# Reshaping a minibinder for an ascorbate-specific EIIA protein

A tyrosine in a surface loop, touched by several binder side chains at once, marks this site on the ascorbate-specific PTS system EIIA component from Anaerococcus. The binder is a 72-residue protein of three helices.

Target sequence: MEFTDKNTEFDIVVKDWEQAILETGKLLEESGYANENYKYNIINDVKNYGSYIMISPNVVIPHTRPENGALKIGCTIITIKNDIYFDDNNKDAIKVLIGFTAIDNKNHLEMLKNIINIIEKGLVDKLNYFLNLSKKDKLIYLNSLVKGGK

Starting binder: SEEEAAAVMRPKLREVRKRHIRKVRKSKTAKERLKVLIDFLDELLEIMEETGFDEPVIDSKREFLIEMKKEQ

Folding the sequences together gives this model.
């Protein structure tokens, strides 16, 4: 897994959590990982189940069932410059969206391992440090977390 | 129905997520954070299974939990 300017978008301004997920889904679509329906299916899941995709403070993992629009395994990262919130009384602002797709169990497991590694190593204690990096240094930082020893 | 399952699941997920986020904030080491994240995913899967959430995604997350628990 590698992050480039094709599967990342940093420091964007959005009006609400739905737009943040739409931007995540557009990036997944543009990268070839998902079809146009995937993002709407994520929004429906969050409306139904609330903000359960926030698995660390300020970090969400937008995803839905593979049959709801996944085309191939992939991952994207978006950061949000302004403060936006879910509307289910979650008081933590959304700052990082790690969108992903998976199409089989093995690749889904590998993706989850990679995402948890990124969060645990670099997006908890060092979240504010990361958010204040330049766009170029954000890419370098993220890629340093993805490689198992690189 | 899916709407009825969501209505039951939503408050449970909210409470589990709130407790989880507090635990992540209190964690001091990478090892503690990993354990907290694994426990959260385990609790999410239990709630989703109780309310009939789609099984294919749950199976992949369950396999992940088995692998991560072995590494502890």
């Amino acid at each position: 897994m590698e992050f480039t300017d094709k599967n990342t978008e940093f420091d964007i301004v959005v009006k609400d959590w739905e737009q943040a997920i739409l931007e995540t889904g557009k990036l997944l679509e543009e990268s070839g990982y998902a079809n146009e329906n995937y993002k709407y299916n994520i929004i429906n899941d969050v409306k139904n189940y609330g903000s359960y995709i926030m698995i660390s403070p300020n970090v969400v993992i937008p995803h839905t069932r593979p049959e709801n629009g996944a085309l191939k395994i992939g991952c994207t990262i978006i950061t949000i410059k302004n403060d936006i919130y879910f509307d289910d009384n979650n008081k933590d602002a959304i700052k990082v969206l790690i969108g992903f797709t998976a199409i089989d169990n093995k690749n889904h497991l590998e993706m989850l391992k990679n995402i948890i590694n990124i969060i645990e190593k670099g997006l908890v204690d060092k979240l504010n440090y990361f958010l204040n990096l330049s766009k170029k240094d954000k890419l370098i930082y993220l890629n340093s977390l993805v490689k198992g020893g690189k | 129905s899916e709407e009825e399952a969501a209505a039951v699941m939503r408050p449970k997920l909210r409470e589990v997520r709130k407790r989880h986020i507090r635990k992540v904030r209190k964690s001091k080491t990478a090892k503690e954070r990993l354990k907290v994240l694994i426990d959260f995913l385990d609790e999410l899967l239990e709630i989703m299974e109780e309310t009939g959430f789609d099984e294919p995604v749950i199976d992949s997350k369950r396999e992940f939990l088995i692998e991560m628990k072995k590494e502890q």

Initially, binder helix 1 runs from that tyrosine, target Tyr49, to target Pro57, while helices 2 and 3 meet the target's helical surface between Asn105 and Asp125. Each step mutates the working design, the best binder so far. All structures and outcomes are model predictions, untested by experiment.

## 1. Positions 2, 33 and 40

According to the model, mutating glutamate 2 to glutamine, arginine 33 to asparagine and phenylalanine 40 to isoleucine likely diminishes binding greatly. Arg33 forms a salt bridge with target Asp125 and a hydrogen bond to the Glu120 backbone, while Phe40 rests against target Ile55. Smaller replacements may lose these anchors, but the variant cannot be placed reliably. The starting design stays.

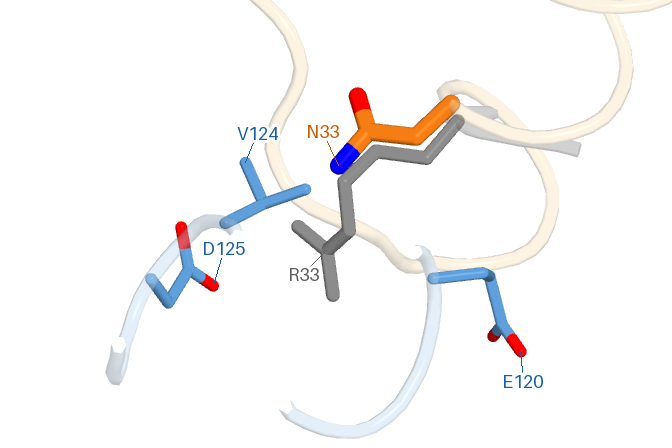
Arginine 33 (gray) to asparagine (orange), overlaid on the earlier pose, with target Glu120, Val124 and Asp125 (blue). Throughout, dashed lines are the polar contacts of just the one model drawn; the discussion ignores those that don't recur across predictions.

## 2. Positions 21 and 56

The variant carrying isoleucine 21 to phenylalanine and proline 56 to tyrosine shows a predicted gain in affinity. Phe21 keeps isoleucine's contacts with target Ser56 and Pro57 and adds Met54, Ile55 and Asp92. Pro56 only grazes the target, whereas Tyr56 lies against target Arg65 and Pro66. Either ring may help by covering more loop surface, and both are kept.

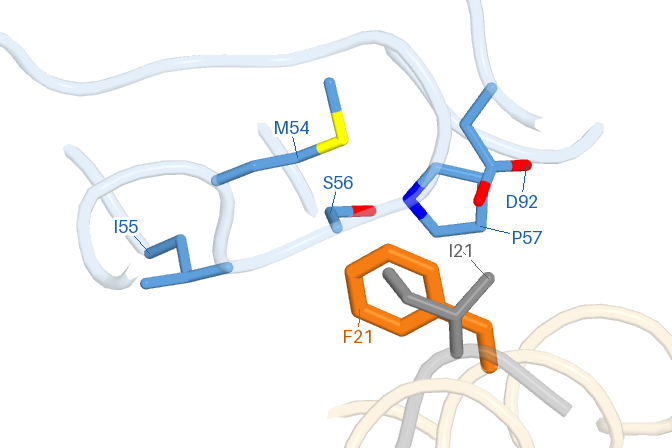
Isoleucine 21 to phenylalanine, with target Met54 through Pro57 and Asp92.

## 3. Positions 13, 30 and 45

Binding under leucine 13 to asparagine, alanine 30 to glutamate and leucine 45 to isoleucine is predicted to be impaired. Leu13 sits against target Ser51 and Tyr52, which polar asparagine merely brushes. Glu30 loses contact with target Glu120, possibly through charge repulsion, and position 45 makes no consistent target contact. None is adopted.

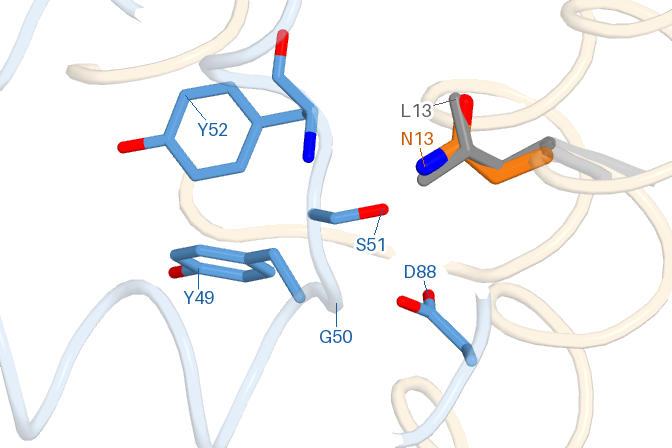
Leucine 13 to asparagine, with target Tyr49 through Tyr52.

## 4. Positions 6, 60 and 64

If alanine 6 to leucine, serine 60 to alanine and phenylalanine 64 to leucine go ahead, the working design is expected to remain the better binder. Phe64 spans target Leu109, Leu112 and Ile116, but leucine reaches only Leu112. That lost hydrophobic cover may outweigh new contacts from Leu6 to target Asn48 and Tyr49 and from Ala60 to target His108. The mutations are dropped.

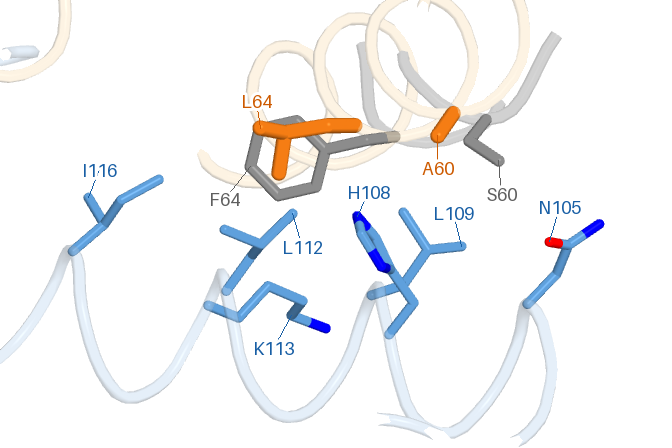
Phenylalanine 64 to leucine and serine 60 to alanine, with target His108, Leu109, Leu112 and Ile116.

## 5. Positions 10, 57 and 68

With arginine 10 to lysine, valine 57 to leucine and methionine 68 to leucine, predicted binding improves. Lys10 retains the hydrogen bond to the target Lys47 backbone and adds contact with Tyr49 and Gly50. Leu57 reaches target Tyr49 and Tyr52, where the shorter valine has no stable partner. Position 68 trades target Lys113 for Ile116 and Glu120. The mutations carry forward, their individual contributions unresolved.

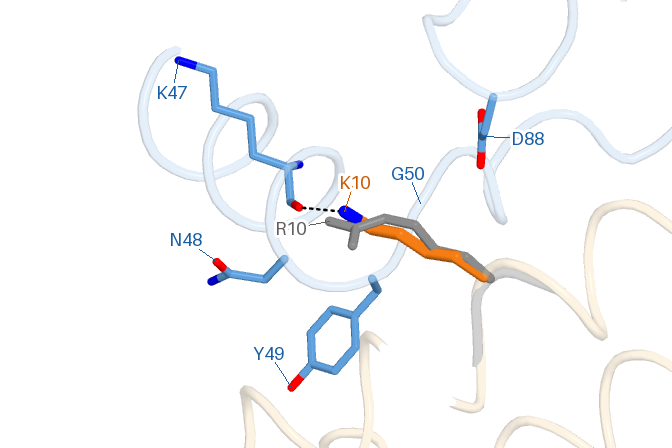
Arginine 10 to lysine, with target Lys47 through Gly50.

## 6. Positions 56 and 57

The model suggests that tyrosine 56 to proline with leucine 57 to isoleucine sharply diminishes binding. Both new residues touch only target Arg65, giving up Thr64, Pro66, Tyr49 and Tyr52. Binder Arg17 also loses its bonds to target Asp88, so poorer packing on helix 3 may disturb helix 1. The working design stands.

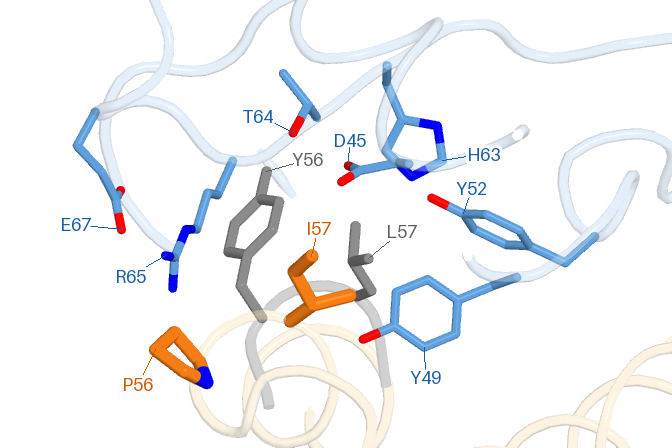
Tyrosine 56 to proline and leucine 57 to isoleucine, with target Tyr49, Tyr52, Thr64 and Arg65.

## 7. Positions 21 and 61

The variant combining phenylalanine 21 to methionine and lysine 61 to phenylalanine shows essentially no change in computed affinity. Met21 loses target Met54, Ile55 and Ser56. Phe61 exchanges a hydrogen bond to the target Tyr52 backbone for broader packing that takes in target Tyr52, Ile53, Ile61 and His63. Loss and gain may cancel, and neither mutation is kept.

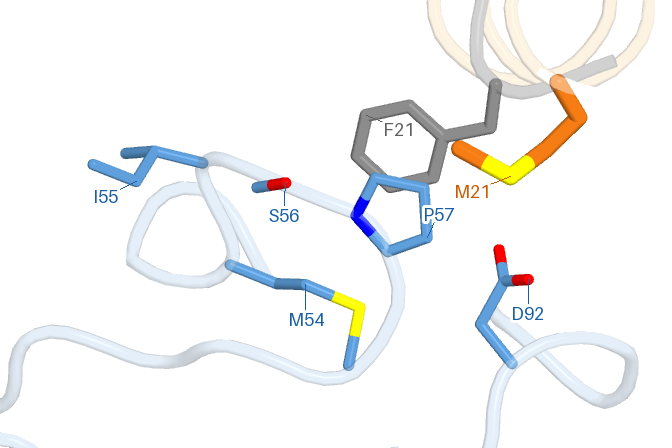
Phenylalanine 21 to methionine, with target Met54 through Pro57 and Asp92.

## 8. Position 21

Under phenylalanine 21 to leucine alone, modelled binding is severely impaired. Leucine loses target Ile55 and Asp92, and the binder shifts, with Lys10 and Leu13 both leaving target Gly50. This single mutation isolates the value of Phe21, whose broad ring probably helps seat helix 1. Phenylalanine stays.

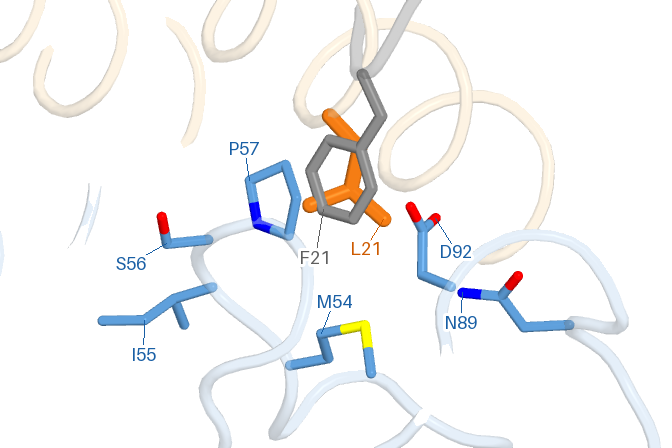
Phenylalanine 21 to leucine, with target Met54 through Pro57 and Asp92.

## 9. Positions 17 and 56

If arginine 17 to asparagine and tyrosine 56 to isoleucine are introduced, the working design is predicted to be the better binder by far. Arg17 hydrogen-bonds to target Ser51 and the Asp88 backbone and pairs with the Asp88 charge; short, neutral asparagine only skims Ser51. Ile56 abandons target Thr64 through Pro66, and the binder adopts a different pose. Both mutations are discarded.

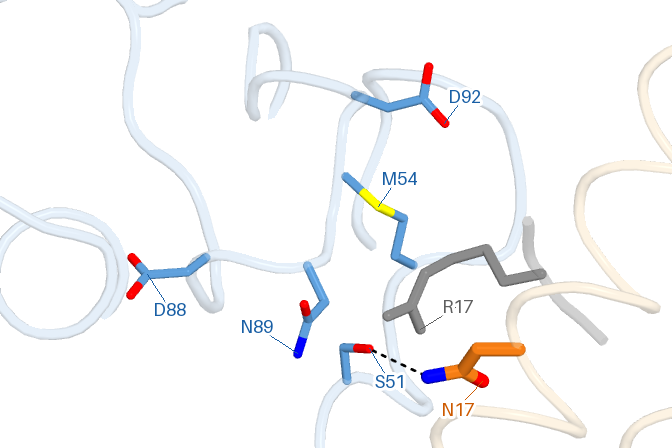
Arginine 17 to asparagine, with target Ser51, Asp88 and Asn89.

## 10. Positions 25, 41 and 53

With arginine 25 to leucine, leucine 41 to methionine and phenylalanine 53 to glutamate, predicted binding worsens greatly. The mutations remove the charge paired with target Asp92, alter a side chain touching target Ile55, and replace the ring against target Tyr49 and Tyr52 with an acid. No dependable structure emerges to show which matters most, and none is retained.

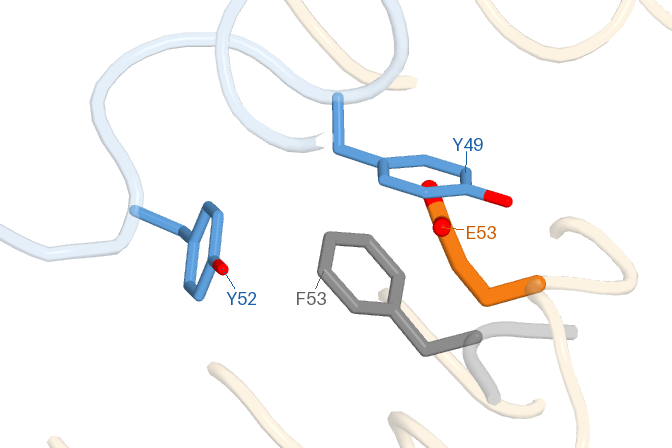
Phenylalanine 53 to glutamate, with target Tyr49 and Tyr52.

## 11. Position 24

By the model's account, valine 24 to phenylalanine likely enhances binding. Valine touches only target Pro57, while phenylalanine also reaches Ser56 and Val124. The larger side chain appears to bridge the target's loop and helix, outweighing some packing lost elsewhere. Phe24 joins the working design.

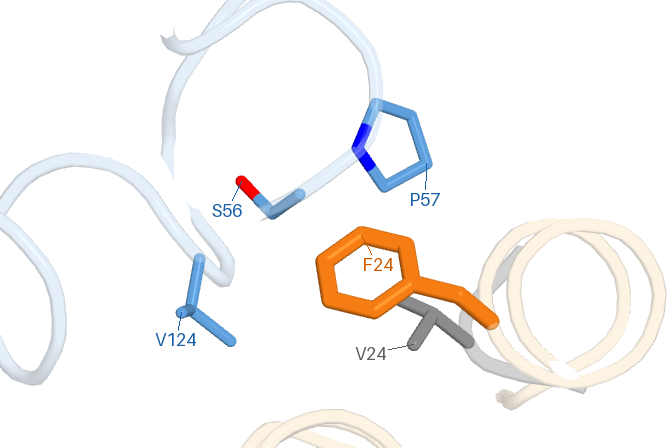
Valine 24 to phenylalanine, with target Ser56, Pro57 and Val124.

## 12. Positions 30 and 61

The variant with alanine 30 to threonine and lysine 61 to leucine has about the same predicted affinity. Thr30 adds a hydrogen bond to target Asp125, while Leu61 loses the one to the target Tyr52 backbone and makes only glancing contact. The effects may offset each other or both be small. The working design is unchanged.

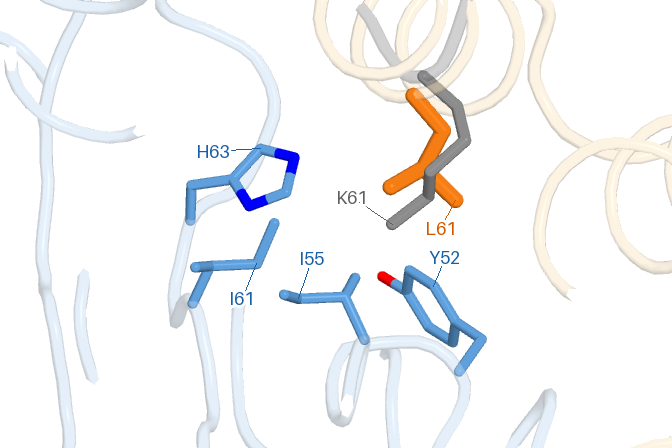
Lysine 61 to leucine, with target Tyr52, Ile55 and Ile61.

## 13. Positions 13, 37 and 67

Binding under leucine 13 to tyrosine, leucine 37 to arginine and glutamate 67 to methionine is computed to be impaired. Tyr13 and Arg37 gain hydrogen bonds to the target backbone at Ser51 and Ile55, respectively, and Arg37 pairs with target Glu120. However, Met67 loses target Leu109 and Ile116, and binder Arg25 approaches the like-charged target Lys91. These mixed contacts do not clearly explain the result. The variant is set aside.

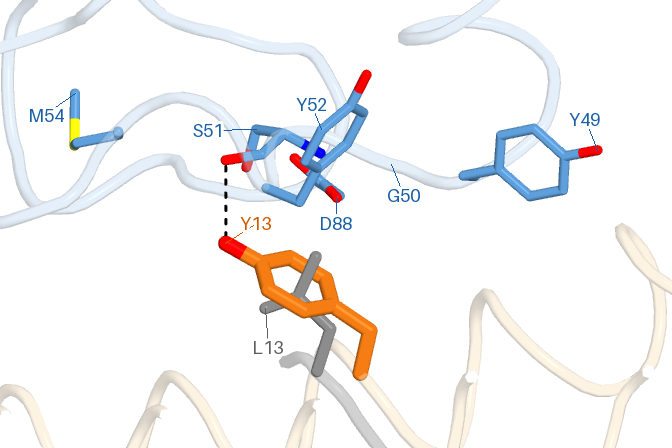
Leucine 13 to tyrosine, with target Gly50, Ser51 and Tyr52.

## 14. Positions 6, 25 and 61

If alanine 6 to leucine, arginine 25 to lysine and lysine 61 to phenylalanine go ahead, the working design is expected to be outperformed. Leu6 adds target Tyr49 to its Asn48 contact, and Lys25 keeps the salt bridge to target Asp92 while touching Pro57. Phe61 trades its predecessor's hydrogen bond for packing against target Tyr52, Ile61 and His63, a surface suited to a ring. All carry forward; accompanying mutations may have masked a benefit of Leu6 or Phe61 in steps 4 and 7.

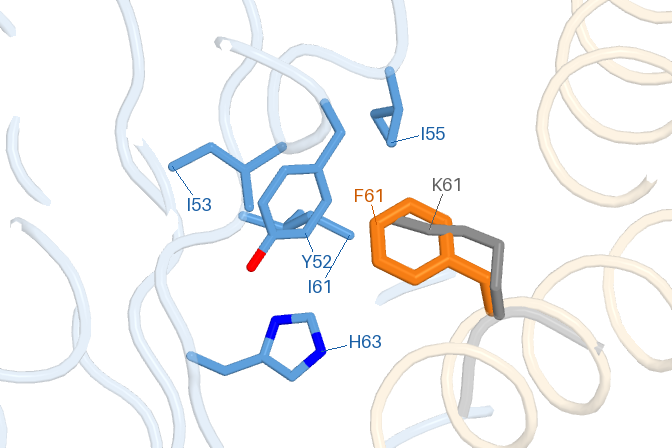
Lysine 61 to phenylalanine, with target Tyr52, Ile61 and His63.

## 15. Positions 24 and 37

The model indicates that phenylalanine 24 to tryptophan with leucine 37 to phenylalanine likely diminishes binding. Trp24 has the same partners as before, Phe37 extends from target Ile55 to Ser56 and Ile119, and binder Lys25 leaves target Pro57. Crowding is possible, but the contacts offer no clear cause. Neither mutation is adopted.

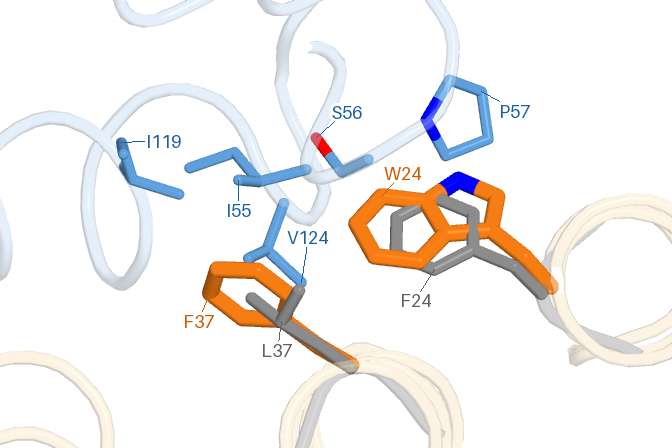
Phenylalanine 24 to tryptophan and leucine 37 to phenylalanine, with target Ile55, Pro57, Ile119 and Val124.

## 16. Positions 9, 17 and 60

The variant bearing methionine 9 to valine, arginine 17 to tyrosine and serine 60 to leucine shows a predicted loss in affinity. Val9 loses target Tyr49, and the pose shifts. Tyr17 hydrogen-bonds to the Tyr49 backbone but cannot replace the salt bridge to target Asp88. Leu60 swaps a hydrogen bond to target His63 for contact with His108, Leu109 and Leu112, apparently without compensating. The working design remains.

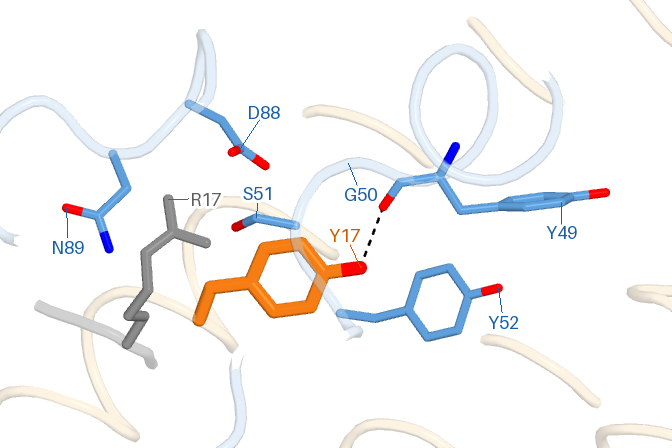
Arginine 17 to tyrosine, with target Tyr49, Ser51 and Asp88.

## 17. Positions 44 and 53

With leucine 44 to valine and phenylalanine 53 to isoleucine, predicted binding roughly holds. Leu44 scarcely meets the target, so valine has little to lose. Binder Ile53 gives up target Tyr52 but keeps Tyr49, suggesting that a nonaromatic hydrophobic residue can serve in this loop. Neither is carried forward.

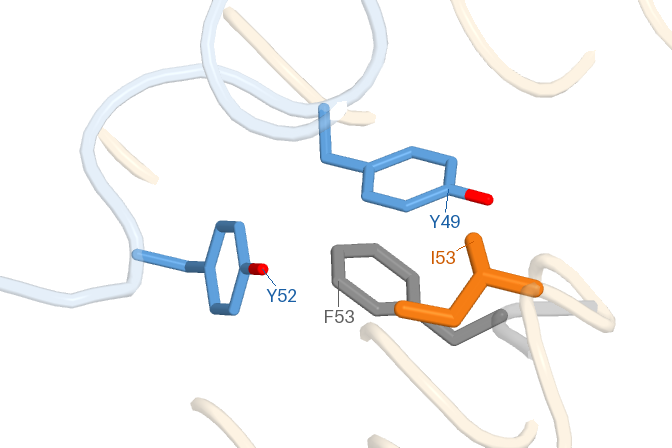
Phenylalanine 53 to isoleucine, with target Tyr49 and Tyr52.

## The resulting design

The best design comes from step 14, includes the mutations of steps 2, 5 and 11, and is predicted to bind far better than the start, with a confidently modelled interface.

Final binder: SEEEALAVMKPKLREVRKRHFRKFKKSKTAKERLKVLIDFLDELLEIMEETGFDEYLIDSFREFLIELKKEQ

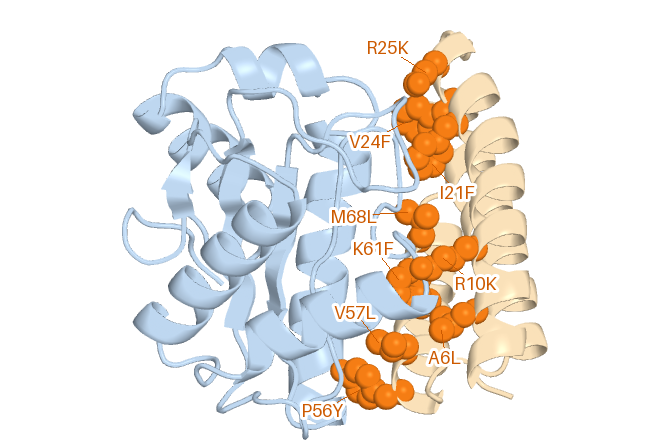
The final complex, with the target pale blue, the binder pale orange and side chains differing from the start as orange spheres.

## What this target wants

The predictions favor aromatic cover of the target's loops and neighboring hydrophobic surface. The clearest cases are binder Phe21 and Phe24 around target Pro57, each supported by a single mutation. Combined mutations suggest Tyr56 against target Arg65 and Pro66, Leu13 and Leu57 along the target's Tyr49 to Tyr52 loop, Phe61 beside target Ile61, and Phe64 over target Leu112 and Ile116. Position 53 appears to accept phenylalanine or isoleucine.

They also favor positive side chains opposite the target's aspartates: binder Arg17 at Asp88, lysine or arginine 25 at Asp92, and Arg33 at Asp125. Every variant removing one of these charges fares worse, although each carries other mutations too.

The predictions argue against leucine at position 21 and, less directly, against smaller side chains at 56 or 64, asparagine at 13, an acid at 53, and further enlarging 24 and 37 together.